# Editing a minibinder against ribosomal RNA small subunit methyltransferase E

The target is ribosomal RNA small subunit methyltransferase E from Flavobacteriales.

Target sequence: MELFYNKHIDSQTKEFILEKEENNHIIKVLRKKQGDIIEFTNGNNISFKTKIITIAKKSSTFKIISRKKINPPPHLHIGISILKSPSRFEVFLEKAVEIGVSEITPIICERTYKKTINSKRLNKILISALKQSFKYNLPKLNNPIDFKNFIKLKNEKNKLIATCEEYNKSHLSNEYNIKMKNLILIGPEGDFSKKELDESKNSGFKFVSLGDTRLRAETAGIMACAIFSFIK

Starting minibinder: GDEERRRRRRRRAIRLIFIFLELLKILSLEEALSAFRQFLDVMEKFNSKEDFEAYLDILEKNIKRLKNPKFQDIIEKYRRRLRR

Predicted structure:
């Protein structure tokens, strides 16, 4: 059974028309027929059981026959440096969806080389991972933002920053709080600068470690998600 | 109740194990070994001894896909910790 995505349906929707890529995939590639049952999510914690009512040349009509609200997962927001390698950043995004994440913000740190992302492509990767992993909550991918501006804006109650630098710090698994909104910052290769770490501390961030050895940024981001999943 | 909650936690843990095994395939050996130890430390901390031993069994059955005996050595280290 496959899961499909339609951001435009909600708890009030009775029927919807599907066109273009998602319709072509269901009807032409997967060869689904009138009367077939298809599961959709809107990425906002609702599962929709639908029935194909009509198949027209350019579109198909689906009737929602039942829906199930999915409890929102505990909140995890990852601020992570844009990686020089787009493919490594995409691996992080894919795995973060599969494990569970609520919000992702690409940050531009002093040691960040690449300062742009292809948001359209990356959102397609998030949606694909959501469907493949049967997740019902699509993570929000924010626009890239400078580190300084990001740490001043954030209102999560539990703000954490991962570093390999010599500070008095606890392991991440001891600092997460599933009853609060959690934000964890993951730096570029080479870690955050000392100036950035000091500025984050002044903005209420707690220093954490992920272990005794340094991990690449994408791996650290994935481990941050994995640790959060175990604490739940 | 408690039984259903335990089943959900177990299913989630097993799913995470397979996601993590896929991650280990794309890491350098040094990074993969470090990540594996860190993953097992967290798994040990947040699960009963019985559940953790079951997860080690699953890992052991699947770790040969990584084609390096050091992963098995790490699993054995954690099994010895369970016996204490």
């Amino acid at each position: 059974m496959e899961l499909f995505y339609n951001k435009h349906i909600d708890s009030q929707t009775k029927e919807f028309i599907l066109e273009k890529e998602e319709n072509n995939h269901i009807i032409k590639v997967l060869r689904k027929k009138q009367g077939d049952i298809i599961e959709f999510t809107n990425g906002n914690n609702i599962s929709f059981k639908t029935k194909i009512i009509t198949i027209a040349k350019k579109s198909s009509t689906f009737k929602i026959i039942s829906r199930k609200k999915i409890n929102p997962p505990p909140h995890l927001h990852i601020g992570i440096s844009i990686l020089k390698s787009p493919s490594r950043f995409e691996v992080f995004l894919e795995k973060a969806v599969e494990i569970g994440v609520s919000e992702i913000t690409p940050i531009i740190c002093e040691r960040t080389y690449k300062k742009t992302i292809n948001s359209k492509r990356l959102n397609k990767i998030l949606i694909s991972a959501l469907k493949q992993s049967f997740k019902y909550n699509l993570p929000k991918l924010n626009n890239p933002i400078d580190f300084k501006n990001f740490i001043k804006l954030k209102n999560e109650k539990n703000k954490l920053i991962a570093t390999c630098e010599e500070y008095n710090k606890s392991h991440l698994s001891n600092e997460y709080n599933i009853k609060m909104k959690n934000l964890i910052l993951i730096g570029p290769e080479g870690d955050f600068s000392k100036k950035e770490l000091d500025e984050s501390k002044n903005s209420g961030f707690k220093f954490v470690s992920l272990g005794d050895t340094r991990l690449r940024a994408e791996t650290a981001g994935i481990m941050a998600c994995a640790i959060f999943s175990f604490i739940k | 109740g408690d039984e259903e909650r335990r089943r959900r936690r177990r299913r989630r843990a097993i799913r995470l194990i397979f996601i993590f095994l896929e991650l280990l395939k794309i890491l350098s050996l040094e990074e993969a070994l470090s990540a594996f130890r860190q993953f097992l430390d967290v798994m040990e901390k947040f699960n009963s001894k019985e559940d953790f031993e079951a997860y080690l069994d699953i890992l052991e059955k699947n770790i040969k896909r990584l084609k390096n005996p050091k992963f098995q050595d790490i699993i054995e280290k954690y099994r010895r910790r369970l016996r204490r």

Every structure and binding outcome here is predicted by computer rather than measured.

## Round 1: R15M

How does the R15M variant compare with the starting design, our incumbent, in affinity?

Prediction: It matches the incumbent closely.

In binder helix 1, R15 sits near the target's K135, positive beside positive. Methionine removes that charge but only grazes target E98, I99 and K135. The repulsion apparently costs little, and the edit is not kept.

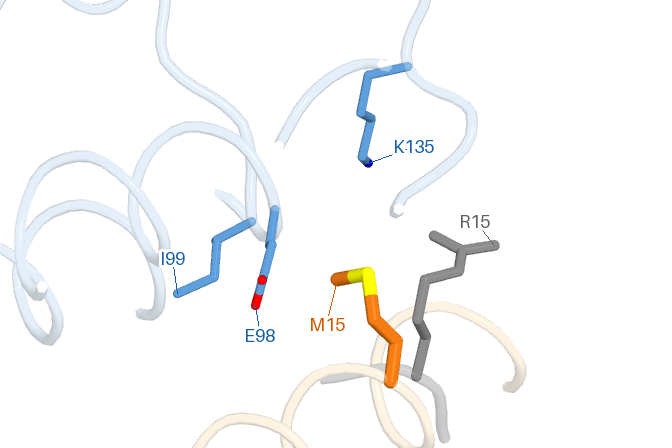
R15M beside target E98, I99 and K135, with the old side chain gray, the new one orange and target residues blue. Dashes in these pictures mark polar contacts in a single prediction; a bond that most other predictions lack is treated as absent in the text.

## Round 2: I19K and F39K

Would the binder bind better or worse after I19K and F39K?

Prediction: Far worse.

Binder I19, in helix 1, rests against target E98 and I99, while F39, in helix 2, meets target F230. The variant adopts a different pose, with K19 against target S229 and F230, and K39 against F230. Burying charges in place of hydrophobic groups is a plausible cause, though neither edit is isolated. The incumbent stays.

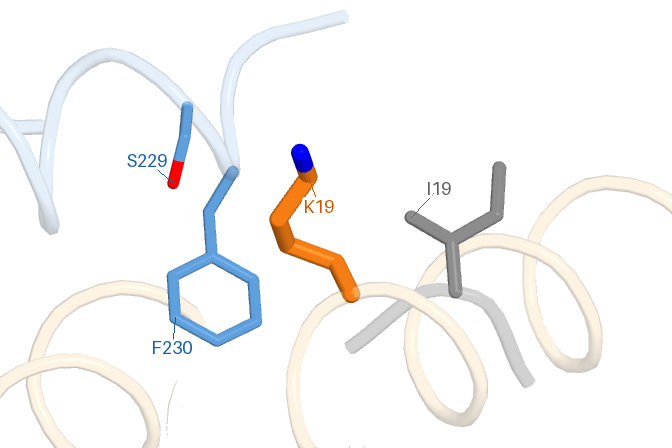
I19K with target S229 and F230, the old binder laid onto the new pose.

## Round 3: Q38R and K45R

True or false: relative to the incumbent, Q38R and K45R would favor binding?

Prediction: False; they would disfavor it.

Both sit in binder helix 2. Q38 only skims the target loop around T213, whereas R38 hydrogen-bonds to T213 and presses against target G211, L215 and M223. K45R trades hydrogen bonds to target S173 and N174 for contact with H171.

Elsewhere, despite some gains, binder L16 loses target A226 and binder F39 loses target F230. Fitting the arginines may disturb hydrophobic packing. Both edits are dropped.

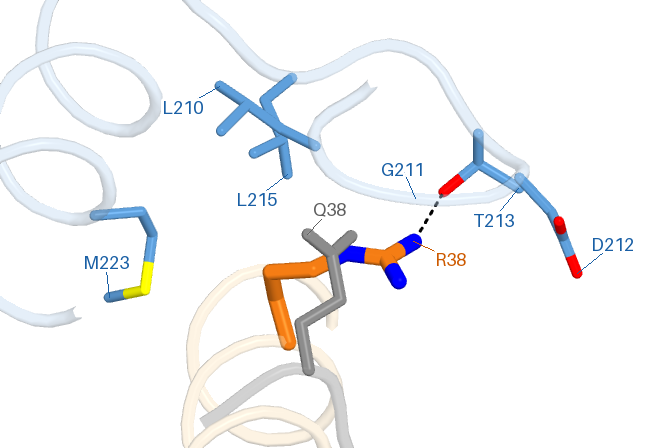
Q38R with target L210 through T213, L215 and M223.

## Round 4: F20M and S34A

Do F20M and S34A improve recognition of the target?

Prediction: Yes, recognition improves.

In binder helix 1, F20 leans on target M223, while M20 just brushes it and I222. In helix 2, S34A replaces a hydrogen bond to target T213 with simple packing. Binder E22 gains a salt bridge to target K95, though it also nears the like-charged E98, and binder R15 is no longer close to target K135.

Smaller side chains may let the helices settle better, but we cannot divide the credit. Both edits enter the incumbent.

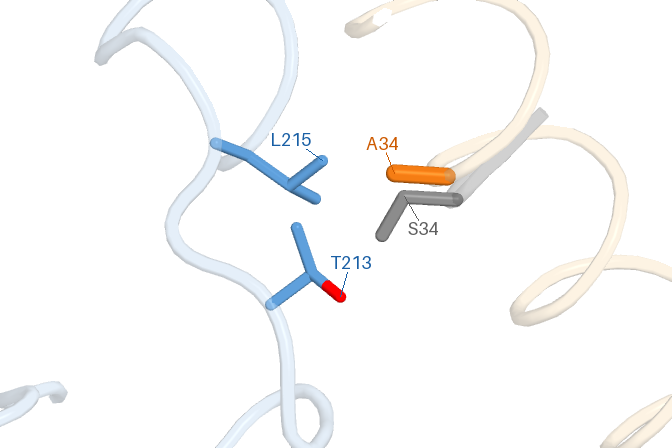
S34A with target T213 and L215.

## Round 5: F39Y and K45R

Can you tell whether binding gets worse or better with F39Y and K45R?

Prediction: Far worse, most likely.

On binder helix 2, Y39 touches target F230 as F39 does, and R45 keeps lysine's hydrogen bonds to target S173 and N174. These contacts do not explain the drop. Burying tyrosine's hydroxyl could be costly, but that is conjecture. Neither edit is retained.

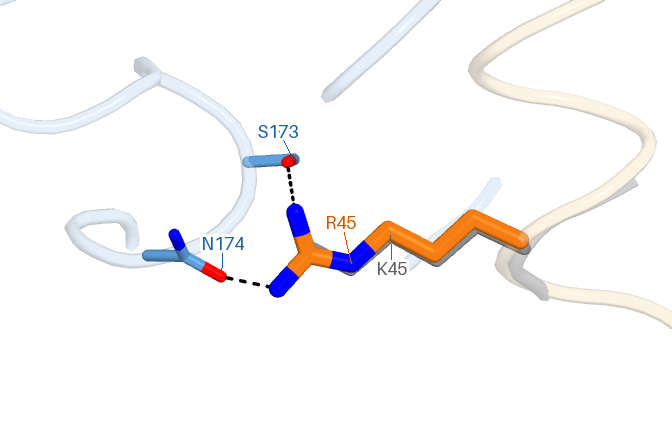
K45R with target S173 and N174.

## Round 6: K45S and F46I

In your opinion, do K45S and F46I push affinity up or down?

Prediction: Down.

At the end of binder helix 2, K45 hydrogen-bonds to target S173 and N174, while the short serine makes no lasting contact. Binder F46 spans target S173, F230 and I231, but isoleucine reaches only F230. This patch seems to need reach from at least one of these positions. The incumbent stands.

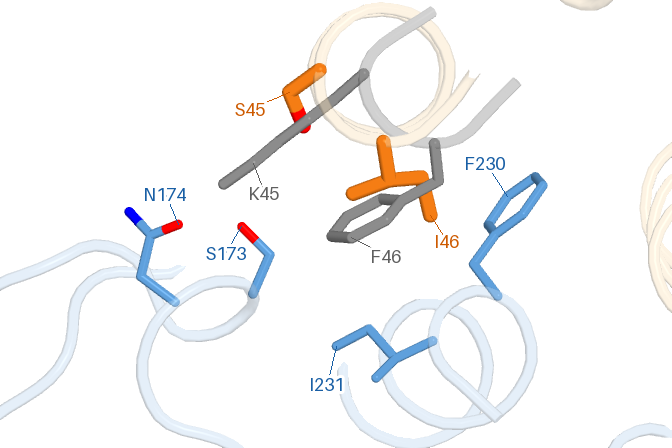
F46I and K45S with target S173, N174, F230 and I231.

## Round 7: L23Y

How does the L23Y variant's affinity compare with the incumbent's?

Prediction: It outperforms the incumbent.

In binder helix 1, L23 lies against target I222. Tyrosine keeps that contact, extends to target V91, K95 and T219, and hydrogen-bonds to T219. A broad ring with a polar tip apparently suits a hydrophobic site that also offers a threonine. This gain belongs to a single edit, and L23Y is carried forward.

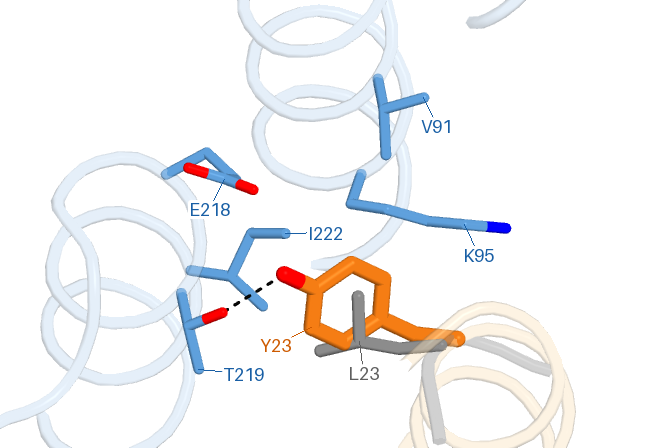
L23Y with target V91, K95, E218, T219 and I222.

## Round 8: F46H and N47A

Would binding be better or worse after F46H and N47A?

Prediction: Better.

Binder H46 preserves phenylalanine's contacts with target S173, F230 and I231 and adds a hydrogen bond to S173. In the following binder loop, A47 settles against target F230, which N47 hardly reaches.

Contacts shift elsewhere too: target F230 gains binder A13 but loses F39 and V42, and binder K45 gives up target S173. A polar ring beside a small residue plausibly fits this partly polar patch, although neither edit is tested alone. Both join the incumbent.

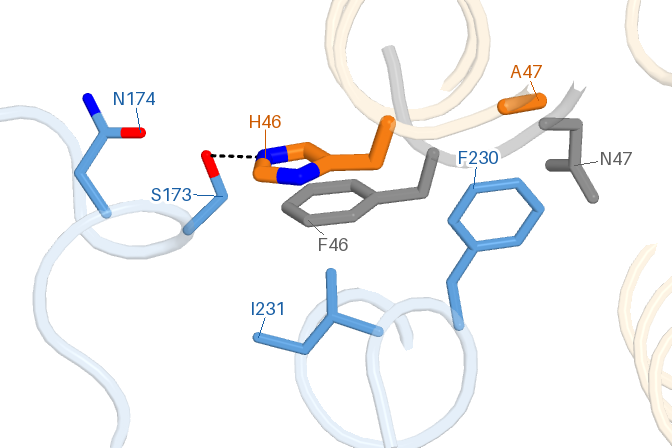
F46H and N47A with target S173, N174, F230 and I231.

## Round 9: A34F and Y55W

True or false: A34F and Y55W would favor binding over the incumbent?

Prediction: False; binding would suffer.

Binder A34 sits against target T213, and phenylalanine spreads onto G211 and L215 as well. Yet binder Q38 loses its contact with G211 and its hydrogen bond to the T213 backbone, and binder I26 leaves target V91. In helix 3, Y55W preserves contact with target F230. Added bulk may displace useful neighbors, with either edit possibly responsible. Both are discarded.

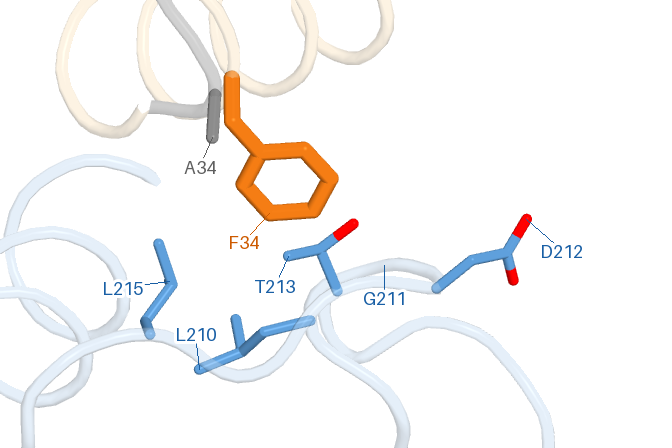
A34F with target L210 through T213 and L215.

## Round 10: K45R

Does K45R alone confer improved recognition of the target?

Prediction: No; recognition is essentially unaffected.

Binder K45 hydrogen-bonds to target N174, and arginine bonds to S173 instead, apparently an even trade. That casts suspicion on Q38R and F39Y in rounds 3 and 5, though the incumbent has changed since. Lysine stays.

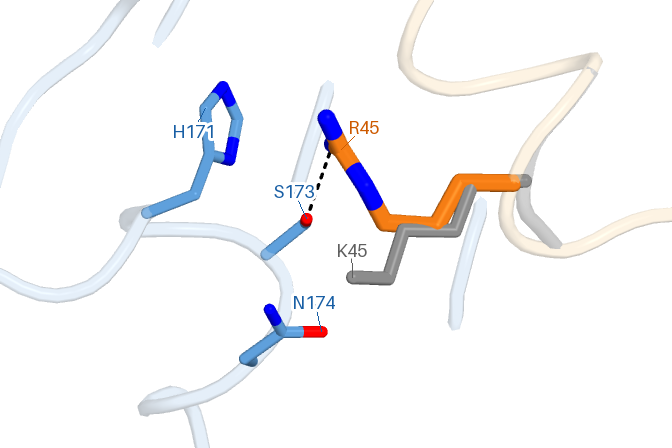
K45R with target H171, S173 and N174.

## Round 11: R15E

Does binding get worse or better with R15E?

Prediction: Most likely neither.

In this incumbent, binder R15 is again near target K135. Glutamate turns the like-charge pairing into a salt bridge, which sounds helpful. Together with R15M, however, the result suggests that charge matters little here, perhaps because water screens it. R15 remains.

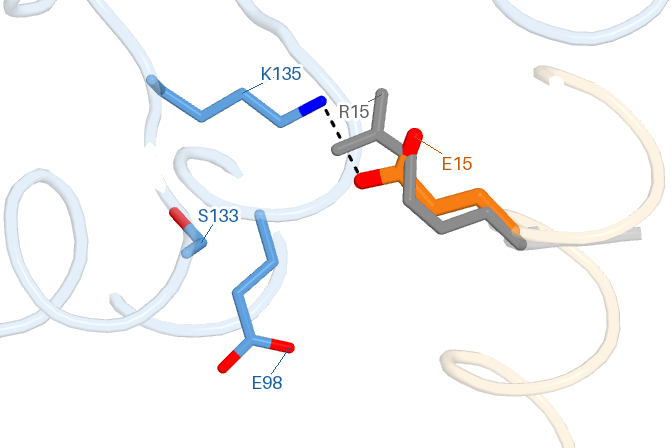
R15E with target E98, S133 and K135.

## Round 12: A13Y and A35F

Would you say A13Y and A35F move affinity up or down?

Prediction: Neither direction, it seems.

In binder helix 1, Y13 retains alanine's contact with target F230 and hydrogen-bonds to its backbone. In helix 2, A35 scarcely meets the target, whereas F35 lies against target T219, I222 and M223. Meanwhile, binder L16 and M20 lose target A226, and M20 also loses I222. Gains and losses may cancel, and the alanines stay.

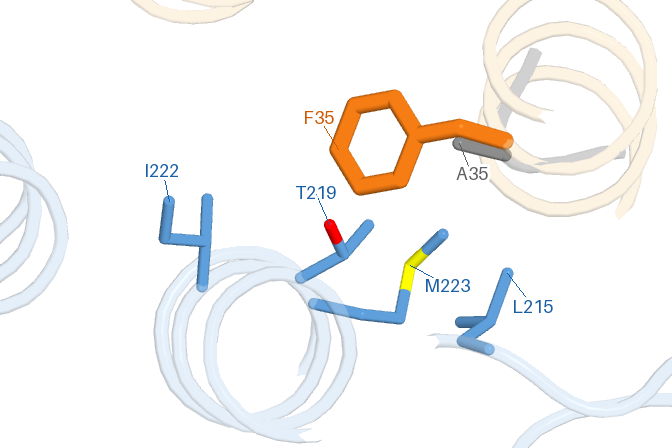
A35F with target L215, T219, I222 and M223.

## Round 13: M43V and H46Y

With M43V and H46Y, how does affinity compare with the incumbent's?

Prediction: It is a close match.

In binder helix 2, either residue at 43 touches target F230. Binder Y46 keeps histidine's contacts and adds hydrogen bonds to target N174 and the S173 backbone. New hydrogen bonds often just replace bonds to water, which may be the case here. The incumbent is unchanged.

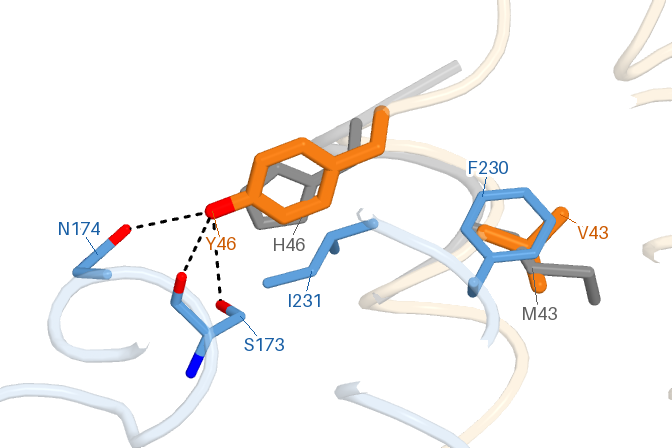
H46Y and M43V with target S173, N174, F230 and I231.

## Round 14: E31Q and K45R

True or false: E31Q with K45R would favor binding?

Prediction: False; binding would be about the same.

In binder helix 2, E31 forms a salt bridge with target R216. Glutamine gives that up but hydrogen-bonds to the backbone of target R214 and R216 and lies along L215 and R216, perhaps compensating. K45R exchanges the hydrogen bond to target N174 for one to S173 and touches H171. Neither edit is adopted.

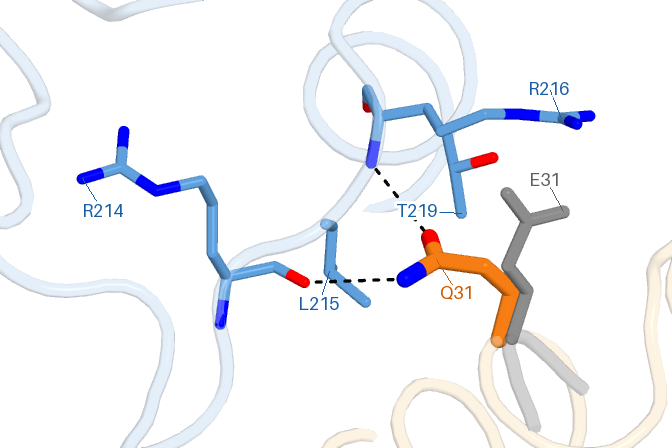
E31Q with target R214, L215, R216 and T219.

## Round 15: L27I

Does L27I improve recognition of the target?

Prediction: No; recognition hardly changes.

Binder position 27 lies in the loop between helices 1 and 2, where leucine and isoleucine alike only graze target T219. With so little contact, the side chain's branching probably matters little. Leucine stays.

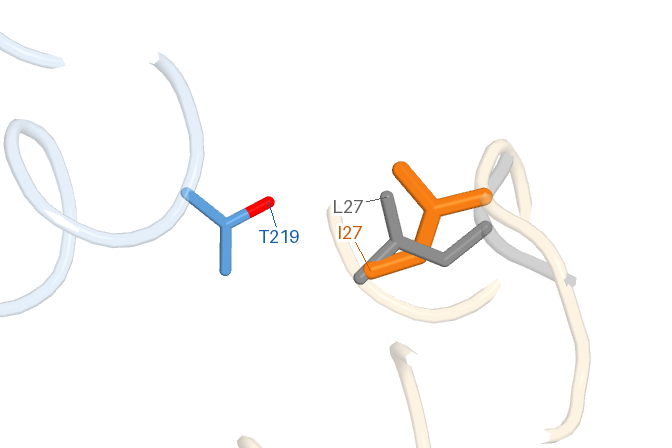
L27I with target T219.

## What this target wants from a binder

The best design is the incumbent from round 8, carrying F20M, L23Y, S34A, F46H and N47A. It is predicted to bind far better than the start, and its interface is modelled with confidence.

Final sequence: GDEERRRRRRRRAIRLIFIMLEYLKILSLEEALAAFRQFLDVMEKHASKEDFEAYLDILEKNIKRLKNPKFQDIIEKYRRRLRR

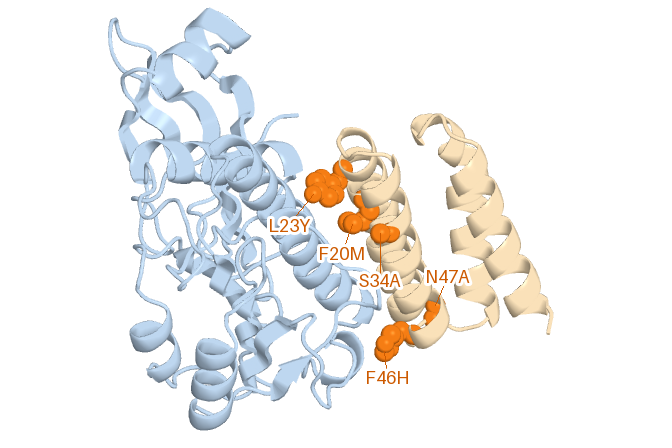
The whole final complex, with the target pale blue, the binder pale orange and side chains that differ from the start as orange spheres.

The predictions favor a hydrophobic face on binder helices 1 and 2, where L16, I19, M20, F39, V42 and M43 cover target I99, I222, M223, A226, I227 and F230. They also favor rings that can hydrogen-bond: tyrosine at binder 23 for target T219, and histidine or tyrosine at binder 46 for target S173. Alanine suits binder 34 and 47, against target T213 and F230, although these gains, like those of M20 and H46, come only from paired edits.

The charge edits tried at binder 15 and 31, and arginine at 45, bring no predicted benefit. Paired edits suggest avoiding lysines at 19 and 39, tyrosine at 39, arginine at 38, added bulk at 34 and 55, and shortening 45 and 46 together. Overall, the predictions favor side chains that fit alongside their neighbors, since added contacts alone do not ensure a gain.